The target is a putative zinc ribbon domain-containing protein, and the sequence used may be one domain of it.

Target sequence: MEICSACSMPLDNEGFVSLRKDGYVFCIYCVNENKEIKSCEDIFEGGIQYFINEEHFTRDYAEKVVRKNMYILPYWQNNPAACLEGDMLTDEEFQNLFKTS

Starting antibody Fv, heavy then light variable domain: VH: DVQLQESGPSLVKPSQTLSLTCSVTGDTITILLWSWIRKFPGNRLEYMGYVHLLGYIRYNPSLKSRISITRDTSKNQYYLDLNSVTTEDTATYYCANLYNQYWGQGTLVTVSA VL: DIVLTQSPATLSVTPGNSVSLSCRASQSVSENLHWYQQKSHESPRLLIKYADELASGIPSRFRGRGRGTRFRLSINSVETEDFGMYFCQQNSGGHLTFGGGTKLEIK

Predicted structure:
């Protein structure tokens, strides 16, 4: 089982895979109509909207969540982007995102 | 370096709930998806489902509402609950991350009267 | 569900000889077919990903080929450490499934 190299979406169906390139795999939400990886800003905004709509996060919190999620992924580690420069969750906050002790 | 260890009862009676714990140690920050897999007598493998750190969850349809996979991040633990077990649920249960290829050692659970 | 059928169920081989294991899918899985080895008392180990890519740390005597519905795993010059179970696994449609396995045993 793989996860999207740009947003970590589980790729548990081939229909969710849009592009394999340079040892990375990308989901349908991270690839544009020309089969190119979307900009950091577009992927970041898409993730923010997901958490606002599905988890009812505030925008400020969703930004920290999405930035942390993208920041730790190998694609962005190897392709640094300005959109990931900003406030993000700590490792501990990210690990505890949906669970309380 | 990441290590997974299954724990729980080795014997469960029919109609009860099978509950297992996966304890995780090491650098887990990049481990985003946690799975349970079981191996039946006769060596058949079954993928049971996963939970993802960002809230994605998917269960094997054959297990329907009998299965629940949850986590307690304060304890760095992941859980499998399988309700209403029968003798056909006798298997070795593994917790695993199939993206990074980490596997627990497996724990045999026997369902018997 | 996508059913993966492995054959033969058991394959007896003398070390040094080569073998080929078969996996057939009930519908196309494209290249999303992977191979695992499981030795007695061990956890499964990924051998081949995406039909033909050797997983990290796996000896080059292991080779995968195929696409669509027909796949094979080859082991050139079987070593004593290679005996055990071999499973194909798909992640192309619906939910992840494994084949029934092939037991590789000493002749």
């Amino acid at each position: 089982m793989e996860i999207c190299s740009a947003c970590s979406m589980p790729l548990d169906n081939e229909g969710f895979v849009s592009l394999r390139k340079d040892g990375y795999v990308f989901c349908i939400y991270c690839v544009n109509e020309n089969k190119e990886i979307k900009s950091c800003e577009d992927i970041f905004e898409g993730g923010i909207q997901y958490f606002i709509n599905e988890e009812h996060f505030t925008r400020d919190y969703a930004e920290k969540v999405v930035r942390k999620n993208m920041y730790i992924l190998p694609y962005w580690q190897n392709n640094p982007a300005a959109c990931l420069e900003g406030d993000m969750l700590t490792d501990e906050e990210f690990q505890n995102l949906f669970k309380t002790s | 370096d990441v290590q997974l260890q299954e724990s729980g009862p080795s014997l469960v009676k029919p109609s009860q709930t099978l509950s297992l714990t996966c304890s995780v140690t090491g650098d887990t920050i990049t481990i985003l998806l946690w799975s349970w897999i079981r191996k039946f007598p006769g060596n058949r493998l079954e993928y049971m489902g996963y939970v993802h750190l960002l809230g994605y969850i998917r269960y094997n349809p054959s297990l329907k509402s009998r299965i629940s996979i949850t986590r307690d991040t304060s304890k760095n633990q992941y859980y499998l609950d399988l309700n209403s077990v029968t003798t056909e649920d006798t298997a070795t249960y593994y917790c695993a991350n199939l993206y990074n290829q980490y596997w627990g050692q497996g724990t045999l659970v026997t369902v018997s009267a | 569900d996508i059913v993966l059928t492995q054959s033969p169920a058991t394959l007896s081989v003398t070390p040094g000889n080569s073998v080929s294991l078969s996996c057939r899918a009930s519908q196309s899985v494209s290249e999303n077919l992977h191979w695992y080895q499981q030795k007695s008392h061990e956890s499964p180990r990924l051998l081949i990903k995406y039909a033909d890519e050797l997983a990290s740390g796996i000896p080059s005597r292991f080779r995968g080929r195929g696409r669509g519905t027909r796949f094979r795993l080859s082991i050139n010059s079987v070593e004593t450490e290679d005996f055990g179970m071999y499973f194909c696994q798909q992640n192309s449609g619906g939910h992840l499934t494994f084949g029934g396995g092939t037991k590789l045993e000493i002749k």

Every structure and every binding effect described here was computed, and none was measured. Binder residues carry the prefix H: (heavy) or L: (light), target residues carry none, and each chain is numbered sequentially.

The first trial paired two mutations in CDR-H2, H:His52 to Ser and H:Leu53 to Arg. H:His52 had hydrogen-bonded through its side chain to the backbone of Ser8 and packed against Ser8 and Pro10, while H:Leu53 had lain against Phe94 and Gln95. So, the H:His52 to Ser, H:Leu53 to Arg variant versus the parent sequence: it was predicted to bind far more weakly, and the parent sequence stood. The model found no reliable placement for either new side chain. Serine is smaller than histidine, and arginine brings charge to a spot that had held a greasy residue, which may be why.

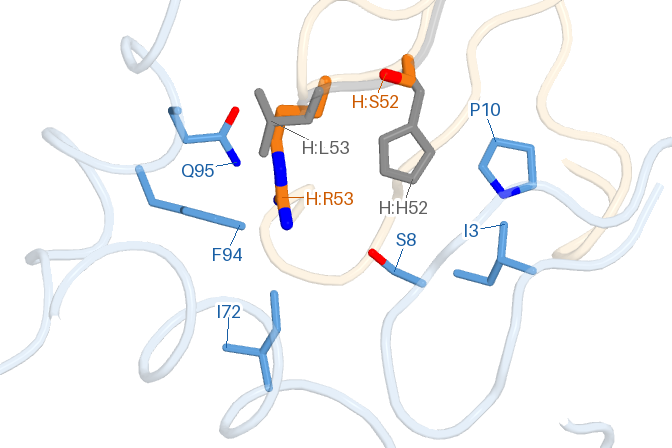
H:Leu53 to Arg and H:His52 to Ser laid onto the earlier design's pose, near Ser8, Pro10, Phe94 and Gln95, with old side chains gray, new ones orange and target residues blue. Here and below, any dashes link polar atoms that lie close in one sampled model; the text counts only contacts that most of the models share.

The second trial combined H:Leu54 to Gln, in CDR-H2, with L:Gly94 to Ala, in CDR-L3. H:Leu54 had packed among Phe51, Asn69 and Phe94; L:Gly94 had made only slight contact with Asp12 and Asn13. H:Leu54 to Gln with L:Gly94 to Ala, the predicted call: much worse. The parent sequence was kept. No dependable pose emerged, though a polar glutamine probably suits the two phenylalanines less well than leucine did.

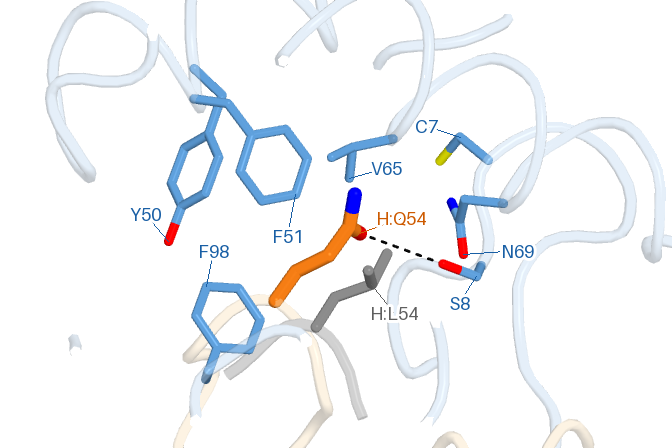
H:Leu54 to Gln, with Tyr50, Phe51, Val65, Asn69 and Phe98 among the target residues drawn.

The third trial joined H:Leu53 to Ile with L:Ser30 to Gly in CDR-L1. H:Leu53 touched Phe94 and Gln95, and L:Ser30 had no lasting contact with the target. By the prediction, H:Leu53 to Ile with L:Ser30 to Gly appeared to boost binding, and both mutations were carried into the parent sequence. H:Ile53 kept the same two partners and L:Gly30 still touched nothing. Elsewhere, H:Arg71 gained a hydrogen bond to the backbone of Leu97, while H:Leu32 lost its packing on Phe94. These contacts do not clearly account for the gain, nor do they show which mutation produced it.

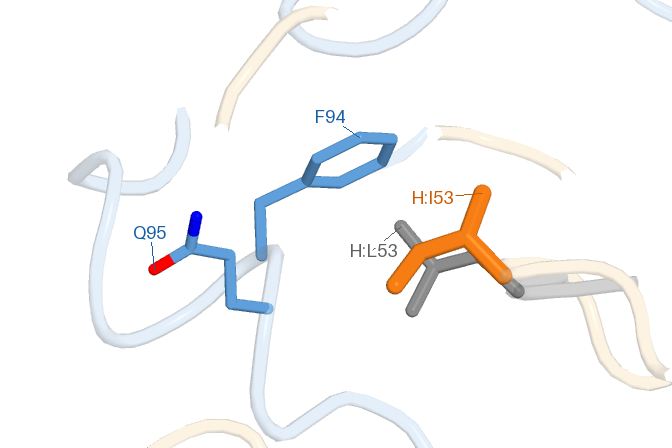
H:Leu53 to Ile beside Phe94 and Gln95.

The fourth trial made H:His52 to Trp and, in CDR-H3, H:Tyr99 to Phe. H:His52 still bonded to the backbone of Ser8 and packed on Ser8 and Pro10; H:Tyr99 packed on Glu2 and Ile3. Now, when it came to H:His52 to Trp with H:Tyr99 to Phe, predicted binding to the target got much worse, so neither was retained. The new side chains could not be placed with confidence. Tryptophan's bulk is one plausible problem at a site that had held histidine.

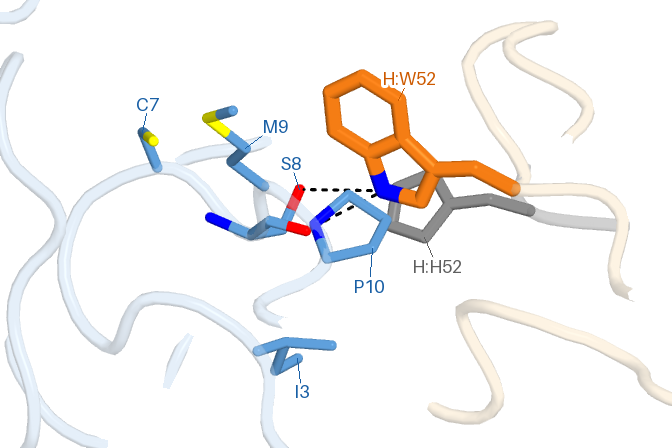
H:His52 to Trp, drawn with Ile3, Cys7, Ser8, Met9 and Pro10.

The fifth trial changed H:Ile29, in CDR-H1, to Thr and H:Tyr56, in CDR-H2, to Asp. The isoleucine had packed on Ile72, Asp91 and Gln95, and the tyrosine on Pro10. So, the H:Ile29 to Thr, H:Tyr56 to Asp variant versus the parent sequence: weaker binding was predicted, and the parent sequence was unchanged. Both new residues only grazed their former partners. New salt bridges from L:Glu31 to Arg20 and from L:Lys49 to Glu2 did not make up the difference. The likely cause is lost packing, since both replacements are smaller and more polar.

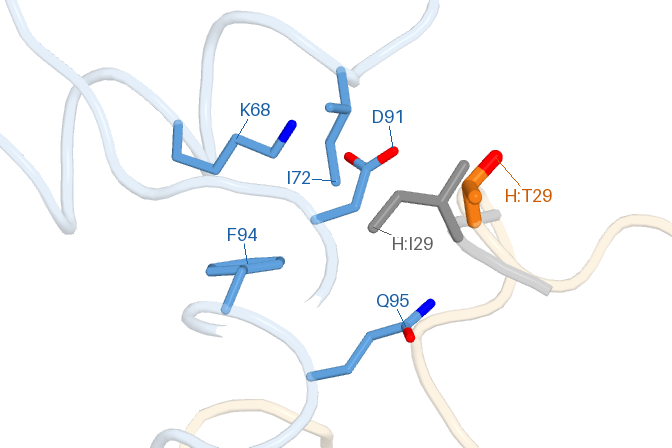
H:Ile29 to Thr, with Lys68, Ile72, Asp91, Phe94 and Gln95 drawn.

The sixth trial put aromatic residues at two positions, H:Ile29 to Trp and H:Leu54 to Tyr. H:Ile29 packed on Ile72, Asp91 and Gln95, and H:Leu54 on Phe51, Asn69 and Phe94. H:Ile29 to Trp with H:Leu54 to Tyr, the predicted call: much worse, with nothing carried forward. The model gave no trustworthy pose. Both side chains are larger than those they replaced, so crowding is a reasonable guess.

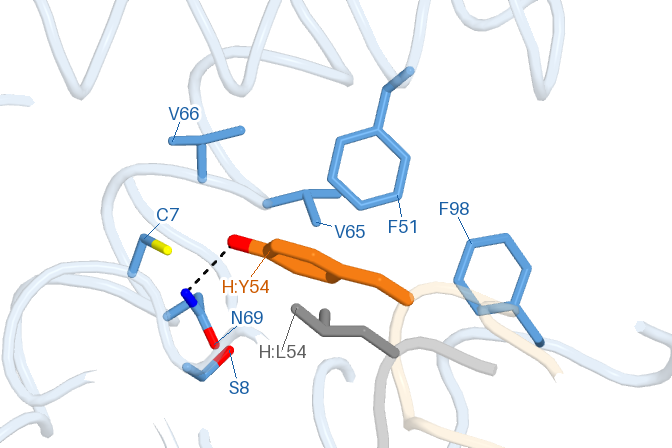
H:Leu54 to Tyr, with Phe51, Val65, Val66, Asn69 and Phe98 among the target residues drawn.

The seventh trial combined H:Thr28 to Ser, in CDR-H1, with H:Tyr50 to Leu, in CDR-H2. H:Thr28 hydrogen-bonded to Gln95; H:Tyr50 packed on Met1, Pro10 and Asp12 and hydrogen-bonded to Asp12. By the prediction, H:Thr28 to Ser with H:Tyr50 to Leu appeared to compromise binding, and the parent sequence remained. H:Ser28 kept the bond to Gln95, but H:Leu50 touched only Met1. Leucine has no hydroxyl with which to replace the lost hydrogen bond to Asp12, a probable part of the deficit.

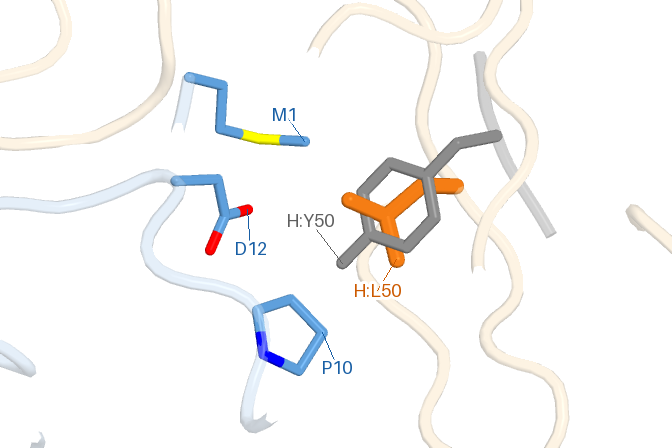
H:Tyr50 to Leu beside Met1, Pro10 and Asp12.

The eighth trial replaced H:Thr28 with Ile and H:Arg58, in CDR-H2, with Ile. The threonine hydrogen-bonded to Gln95, and the arginine formed a salt bridge with Asp12. Now, when it came to H:Thr28 to Ile with H:Arg58 to Ile, predicted binding got much worse, and both were dropped. Each isoleucine made only marginal contact with its old partner. Isoleucine can supply neither the charge nor the side-chain hydrogen bond, which probably explains much of the loss.

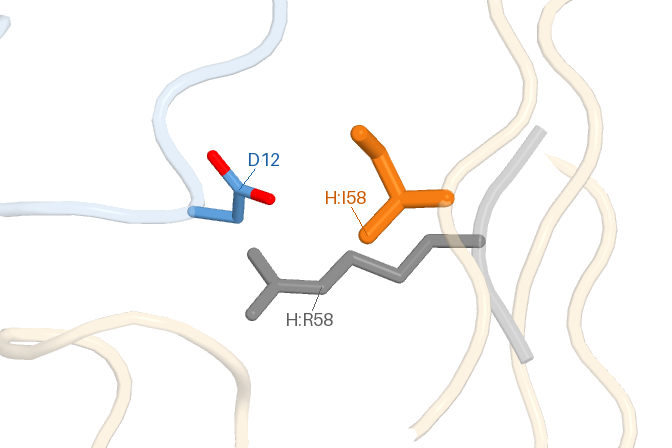
H:Arg58 to Ile beside Asp12.

The ninth trial paired H:Ile29 to Arg with L:Ala55 to Glu, in CDR-L2. H:Ile29 packed on Ile72, Asp91 and Gln95, whereas L:Ala55 had no steady contact with the target. So, the H:Ile29 to Arg, L:Ala55 to Glu variant versus the parent sequence: tighter binding was predicted, and both mutations joined the parent sequence. H:Arg29 packed on Asp91 and formed a salt bridge with it, and the backbone of H:Ile31 gained a hydrogen bond to Gln95. H:Thr28 lost its own bond to Gln95. L:Glu55 still touched nothing steadily. Opposite charges at Asp91 offer a likely reason, although the pair was not separated.

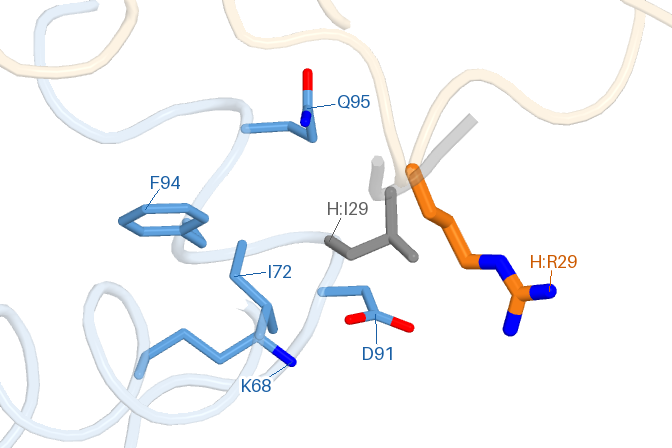
H:Ile29 to Arg, with Lys68, Ile72, Asp91, Phe94 and Gln95 drawn.

The tenth trial made H:Thr30 to Gly, in CDR-H1, and H:Tyr99 to Asn. H:Thr30 had no steady target contact; H:Tyr99 packed on Glu2 and Ile3. H:Thr30 to Gly with H:Tyr99 to Asn, the predicted call: much worse, leaving the parent sequence in place. H:Asn99 hydrogen-bonded to the backbone of Met1 but lost the packing on Glu2 and Ile3, and the H:Ile31 backbone bond to Gln95 disappeared. Asparagine lacks tyrosine's broad aromatic ring, which may matter here.

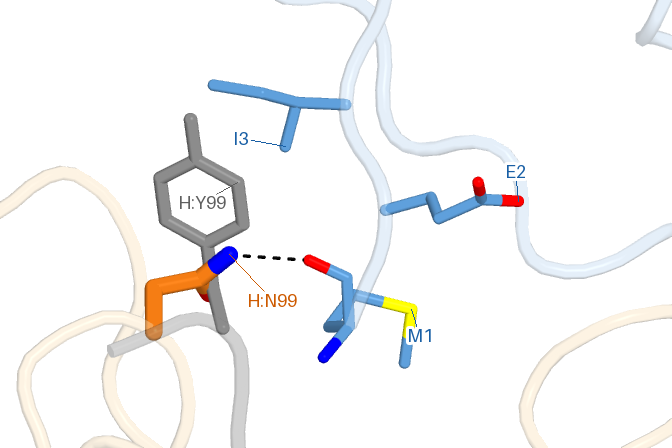
H:Tyr99 to Asn beside Met1, Glu2 and Ile3.

The eleventh trial changed H:Leu54 to Arg and H:Tyr56 to Phe. H:Leu54 packed on Phe51, Asn69 and Phe94, and H:Tyr56 now on Met9 and Pro10. By the prediction, H:Leu54 to Arg with H:Tyr56 to Phe appeared to compromise binding severely, and neither was kept. No pose could be relied on. A charged arginine is probably a poor substitute for leucine beside two phenylalanines.

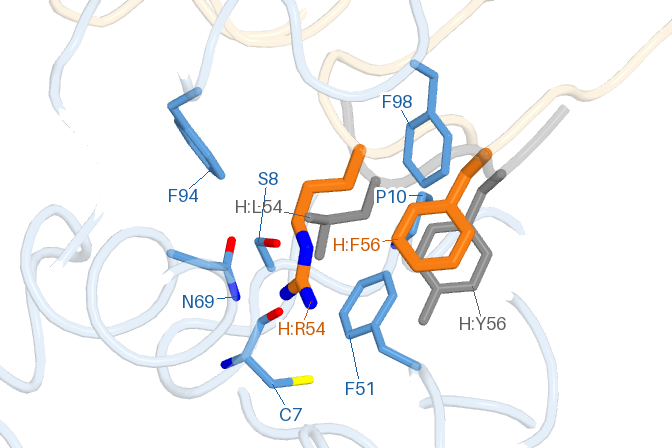
H:Leu54 to Arg and H:Tyr56 to Phe laid onto the earlier design's pose, with Pro10, Phe51, Asn69, Phe94 and Phe98 among the target residues drawn.

The twelfth trial altered CDR-L3 twice, L:Ser92 to Glu and L:Gly94 to Thr. L:Ser92 shared a backbone-to-backbone hydrogen bond with Glu14, and L:Gly94 lightly touched Asp12 and Asn13. Now, when it came to L:Ser92 to Glu with L:Gly94 to Thr, predicted binding got worse, and the parent sequence stayed. The backbone bond to Glu14 survived, and L:Thr94 brushed only Asp12. Placing a negative charge near Glu14 may have caused repulsion.

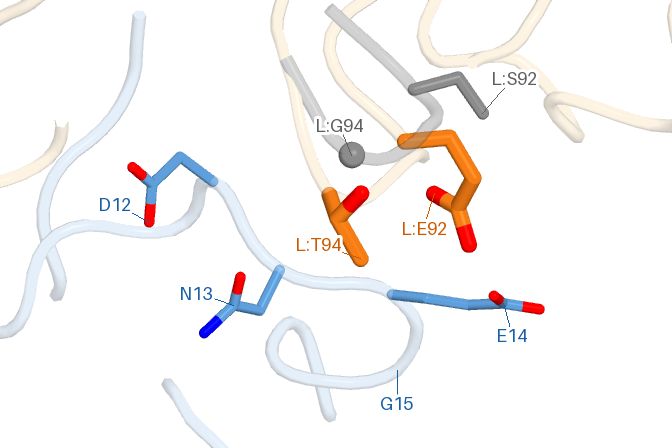
L:Ser92 to Glu and L:Gly94 to Thr beside Asp12, Asn13, Glu14 and Gly15.

The thirteenth trial joined H:Tyr50 to Ala with H:Ile53 to Leu, the latter restoring the starting residue. H:Tyr50 packed on Met1, Pro10 and Asp12 and hydrogen-bonded to Asp12; H:Ile53 packed on Phe94 and Gln95. So, the H:Tyr50 to Ala, H:Ile53 to Leu variant versus the parent sequence: far weaker binding was predicted, and the parent sequence held. The pose was too uncertain to read contacts from. Alanine is too small to replace tyrosine's ring and hydroxyl, a plausible source of the loss.

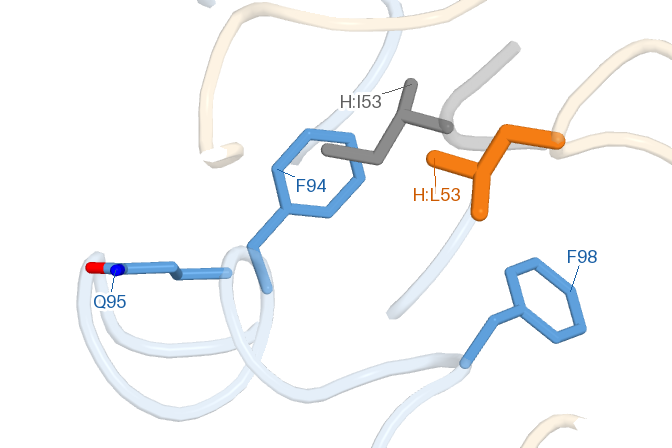
H:Ile53 to Leu beside Phe94, Gln95 and Phe98.

The fourteenth trial made H:Arg29 to Lys and H:Tyr56 to Asn. H:Arg29 packed on Asp91 and formed a salt bridge with it, and H:Tyr56 packed on Met9 and Pro10. H:Arg29 to Lys with H:Tyr56 to Asn, the predicted call: much worse, and both were discarded. H:Lys29 still packed on Asp91 but without the salt bridge, H:Asn56 kept only Pro10, and the H:Ile31 backbone bond to Gln95 was lost. The missing ion pair and the smaller residue at H:56 are both likely contributors.

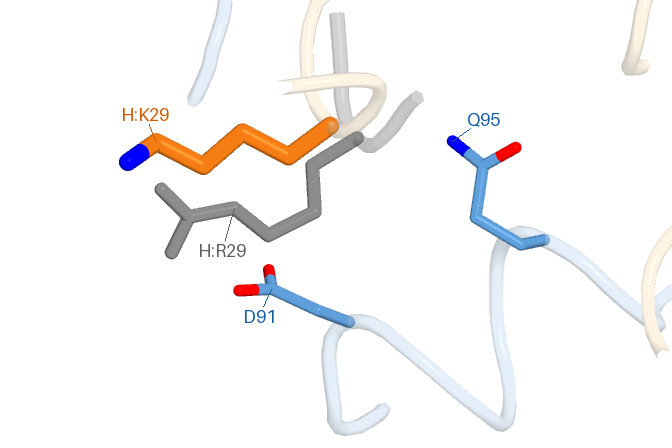
H:Arg29 to Lys beside Asp91 and Gln95.

The fifteenth trial introduced two tryptophans, H:Tyr50 to Trp and H:Tyr99 to Trp. H:Tyr50 packed on Met1, Pro10 and Asp12 and hydrogen-bonded to Asp12; H:Tyr99 packed on Glu2 and Ile3. By the prediction, H:Tyr50 to Trp with H:Tyr99 to Trp appeared to compromise binding badly, so the parent sequence was retained. Neither tryptophan settled into a credible position. Aromaticity was preserved, so added bulk is the likelier difficulty.

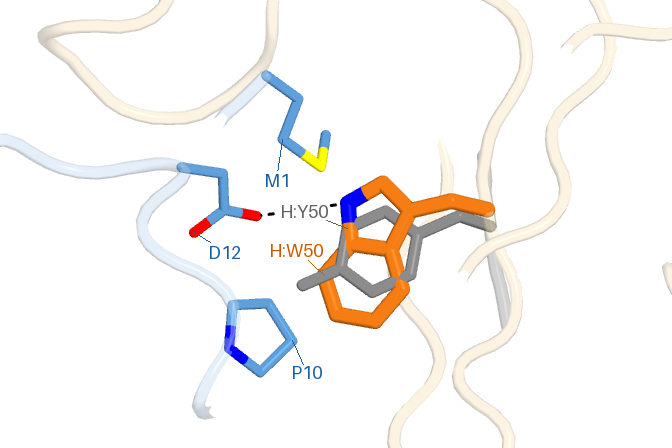
H:Tyr50 to Trp beside Met1, Pro10 and Asp12.

The sixteenth trial combined H:Tyr99 to Lys with L:Tyr50 to Phe, in CDR-L2. H:Tyr99 packed on Glu2 and Ile3, while L:Tyr50 packed on and hydrogen-bonded to Glu2. Now, when it came to H:Tyr99 to Lys with L:Tyr50 to Phe, predicted binding got worse, and neither was adopted. H:Lys99 formed a salt bridge with Glu2 but no longer packed on Ile3. L:Phe50 packed on Glu2 and Arg20 but, having no hydroxyl, lost the hydrogen bond. The new ion pair apparently did not repay these losses.

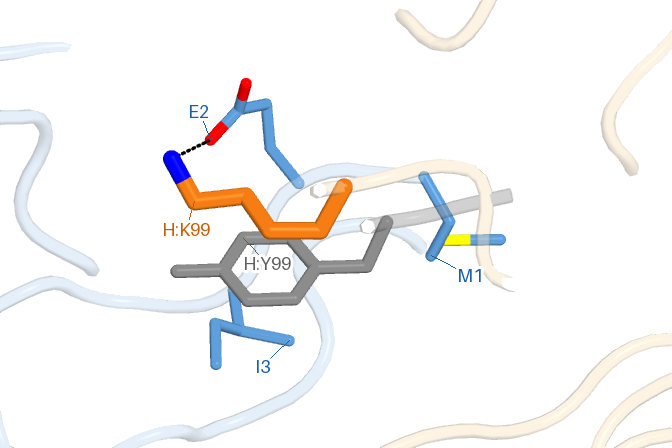
H:Tyr99 to Lys beside Met1, Glu2 and Ile3.

The seventeenth trial returned two positions to their starting residues, H:Arg29 to Ile and H:Ile53 to Leu. H:Arg29 held its salt bridge with Asp91, and H:Ile53 packed on Phe94 and Gln95. So, the H:Arg29 to Ile, H:Ile53 to Leu variant versus the parent sequence: weaker binding was predicted, and the parent sequence was unchanged. H:Ile29 packed on Lys68, Ile72, Asp91 and Gln95, and H:Leu53 kept both former partners. More packing at H:29 evidently did not offset the loss of the charge pairing, if that was the cause.

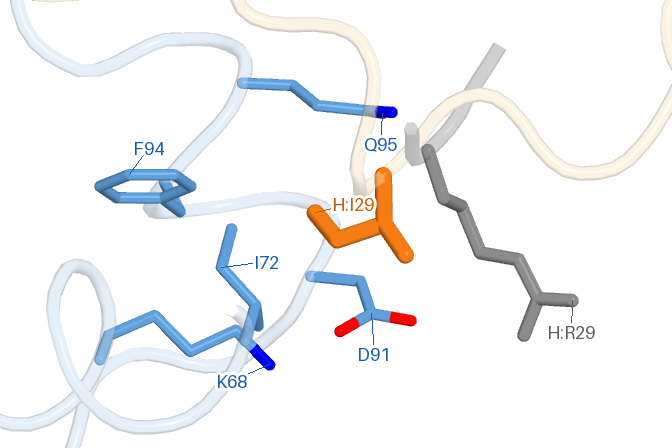
H:Arg29 to Ile, with Lys68, Ile72, Asp91, Phe94 and Gln95 drawn.

The best design overall was therefore the parent sequence established in the ninth trial. It carried H:Leu53 to Ile, L:Ser30 to Gly, H:Ile29 to Arg and L:Ala55 to Glu, and was predicted to bind better than the starting antibody.

Final sequence: VH: DVQLQESGPSLVKPSQTLSLTCSVTGDTRTILLWSWIRKFPGNRLEYMGYVHILGYIRYNPSLKSRISITRDTSKNQYYLDLNSVTTEDTATYYCANLYNQYWGQGTLVTVSA VL: DIVLTQSPATLSVTPGNSVSLSCRASQSVGENLHWYQQKSHESPRLLIKYADELESGIPSRFRGRGRGTRFRLSINSVETEDFGMYFCQQNSGGHLTFGGGTKLEIK

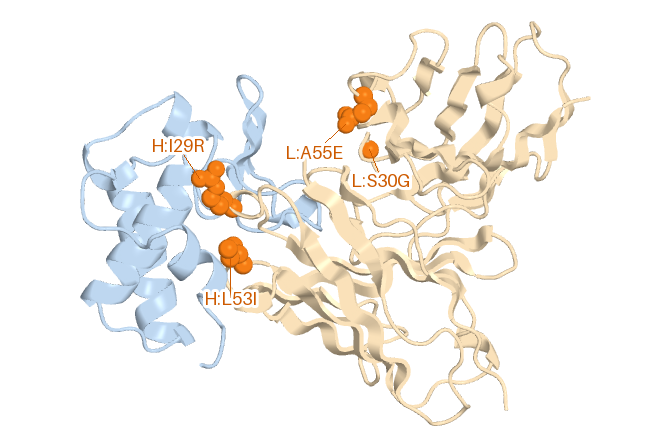
The whole final complex, with the target pale blue, the binder pale orange and the side chains that differ from the start shown as orange spheres.

Taken together, the predictions favored a binder whose heavy chain carries most of the interface. Because every trial changed two residues, each lesson about a single position remains provisional. At H:54, leucine suited the pocket of Phe51, Asn69 and Phe94, and glutamine, tyrosine and arginine all came with large losses. At H:53, a medium-sized greasy residue was favored, isoleucine perhaps over leucine, while arginine fared badly. H:50 and H:99 favored tyrosine: none of the smaller, larger or charged replacements tried held up, nor did phenylalanine at H:99. Tyrosine was also favored at H:56, against Met9 and Pro10, over aspartate, asparagine and phenylalanine.

The polar contacts were equally specific. H:29 favored arginine opposite Asp91, with lysine, threonine, tryptophan and isoleucine all appearing in weaker variants. H:58 favored a positive charge facing Asp12, and H:52 favored histidine beside Ser8 and Pro10 over serine or tryptophan. On the light chain, the tyrosine at L:50 was best left able to hydrogen-bond to Glu2, and added negative charge near Glu14 was best avoided. The gains that accompanied L:Ser30 to Gly and L:Ala55 to Glu cannot be assigned to those mutations, since neither residue steadily touched the target.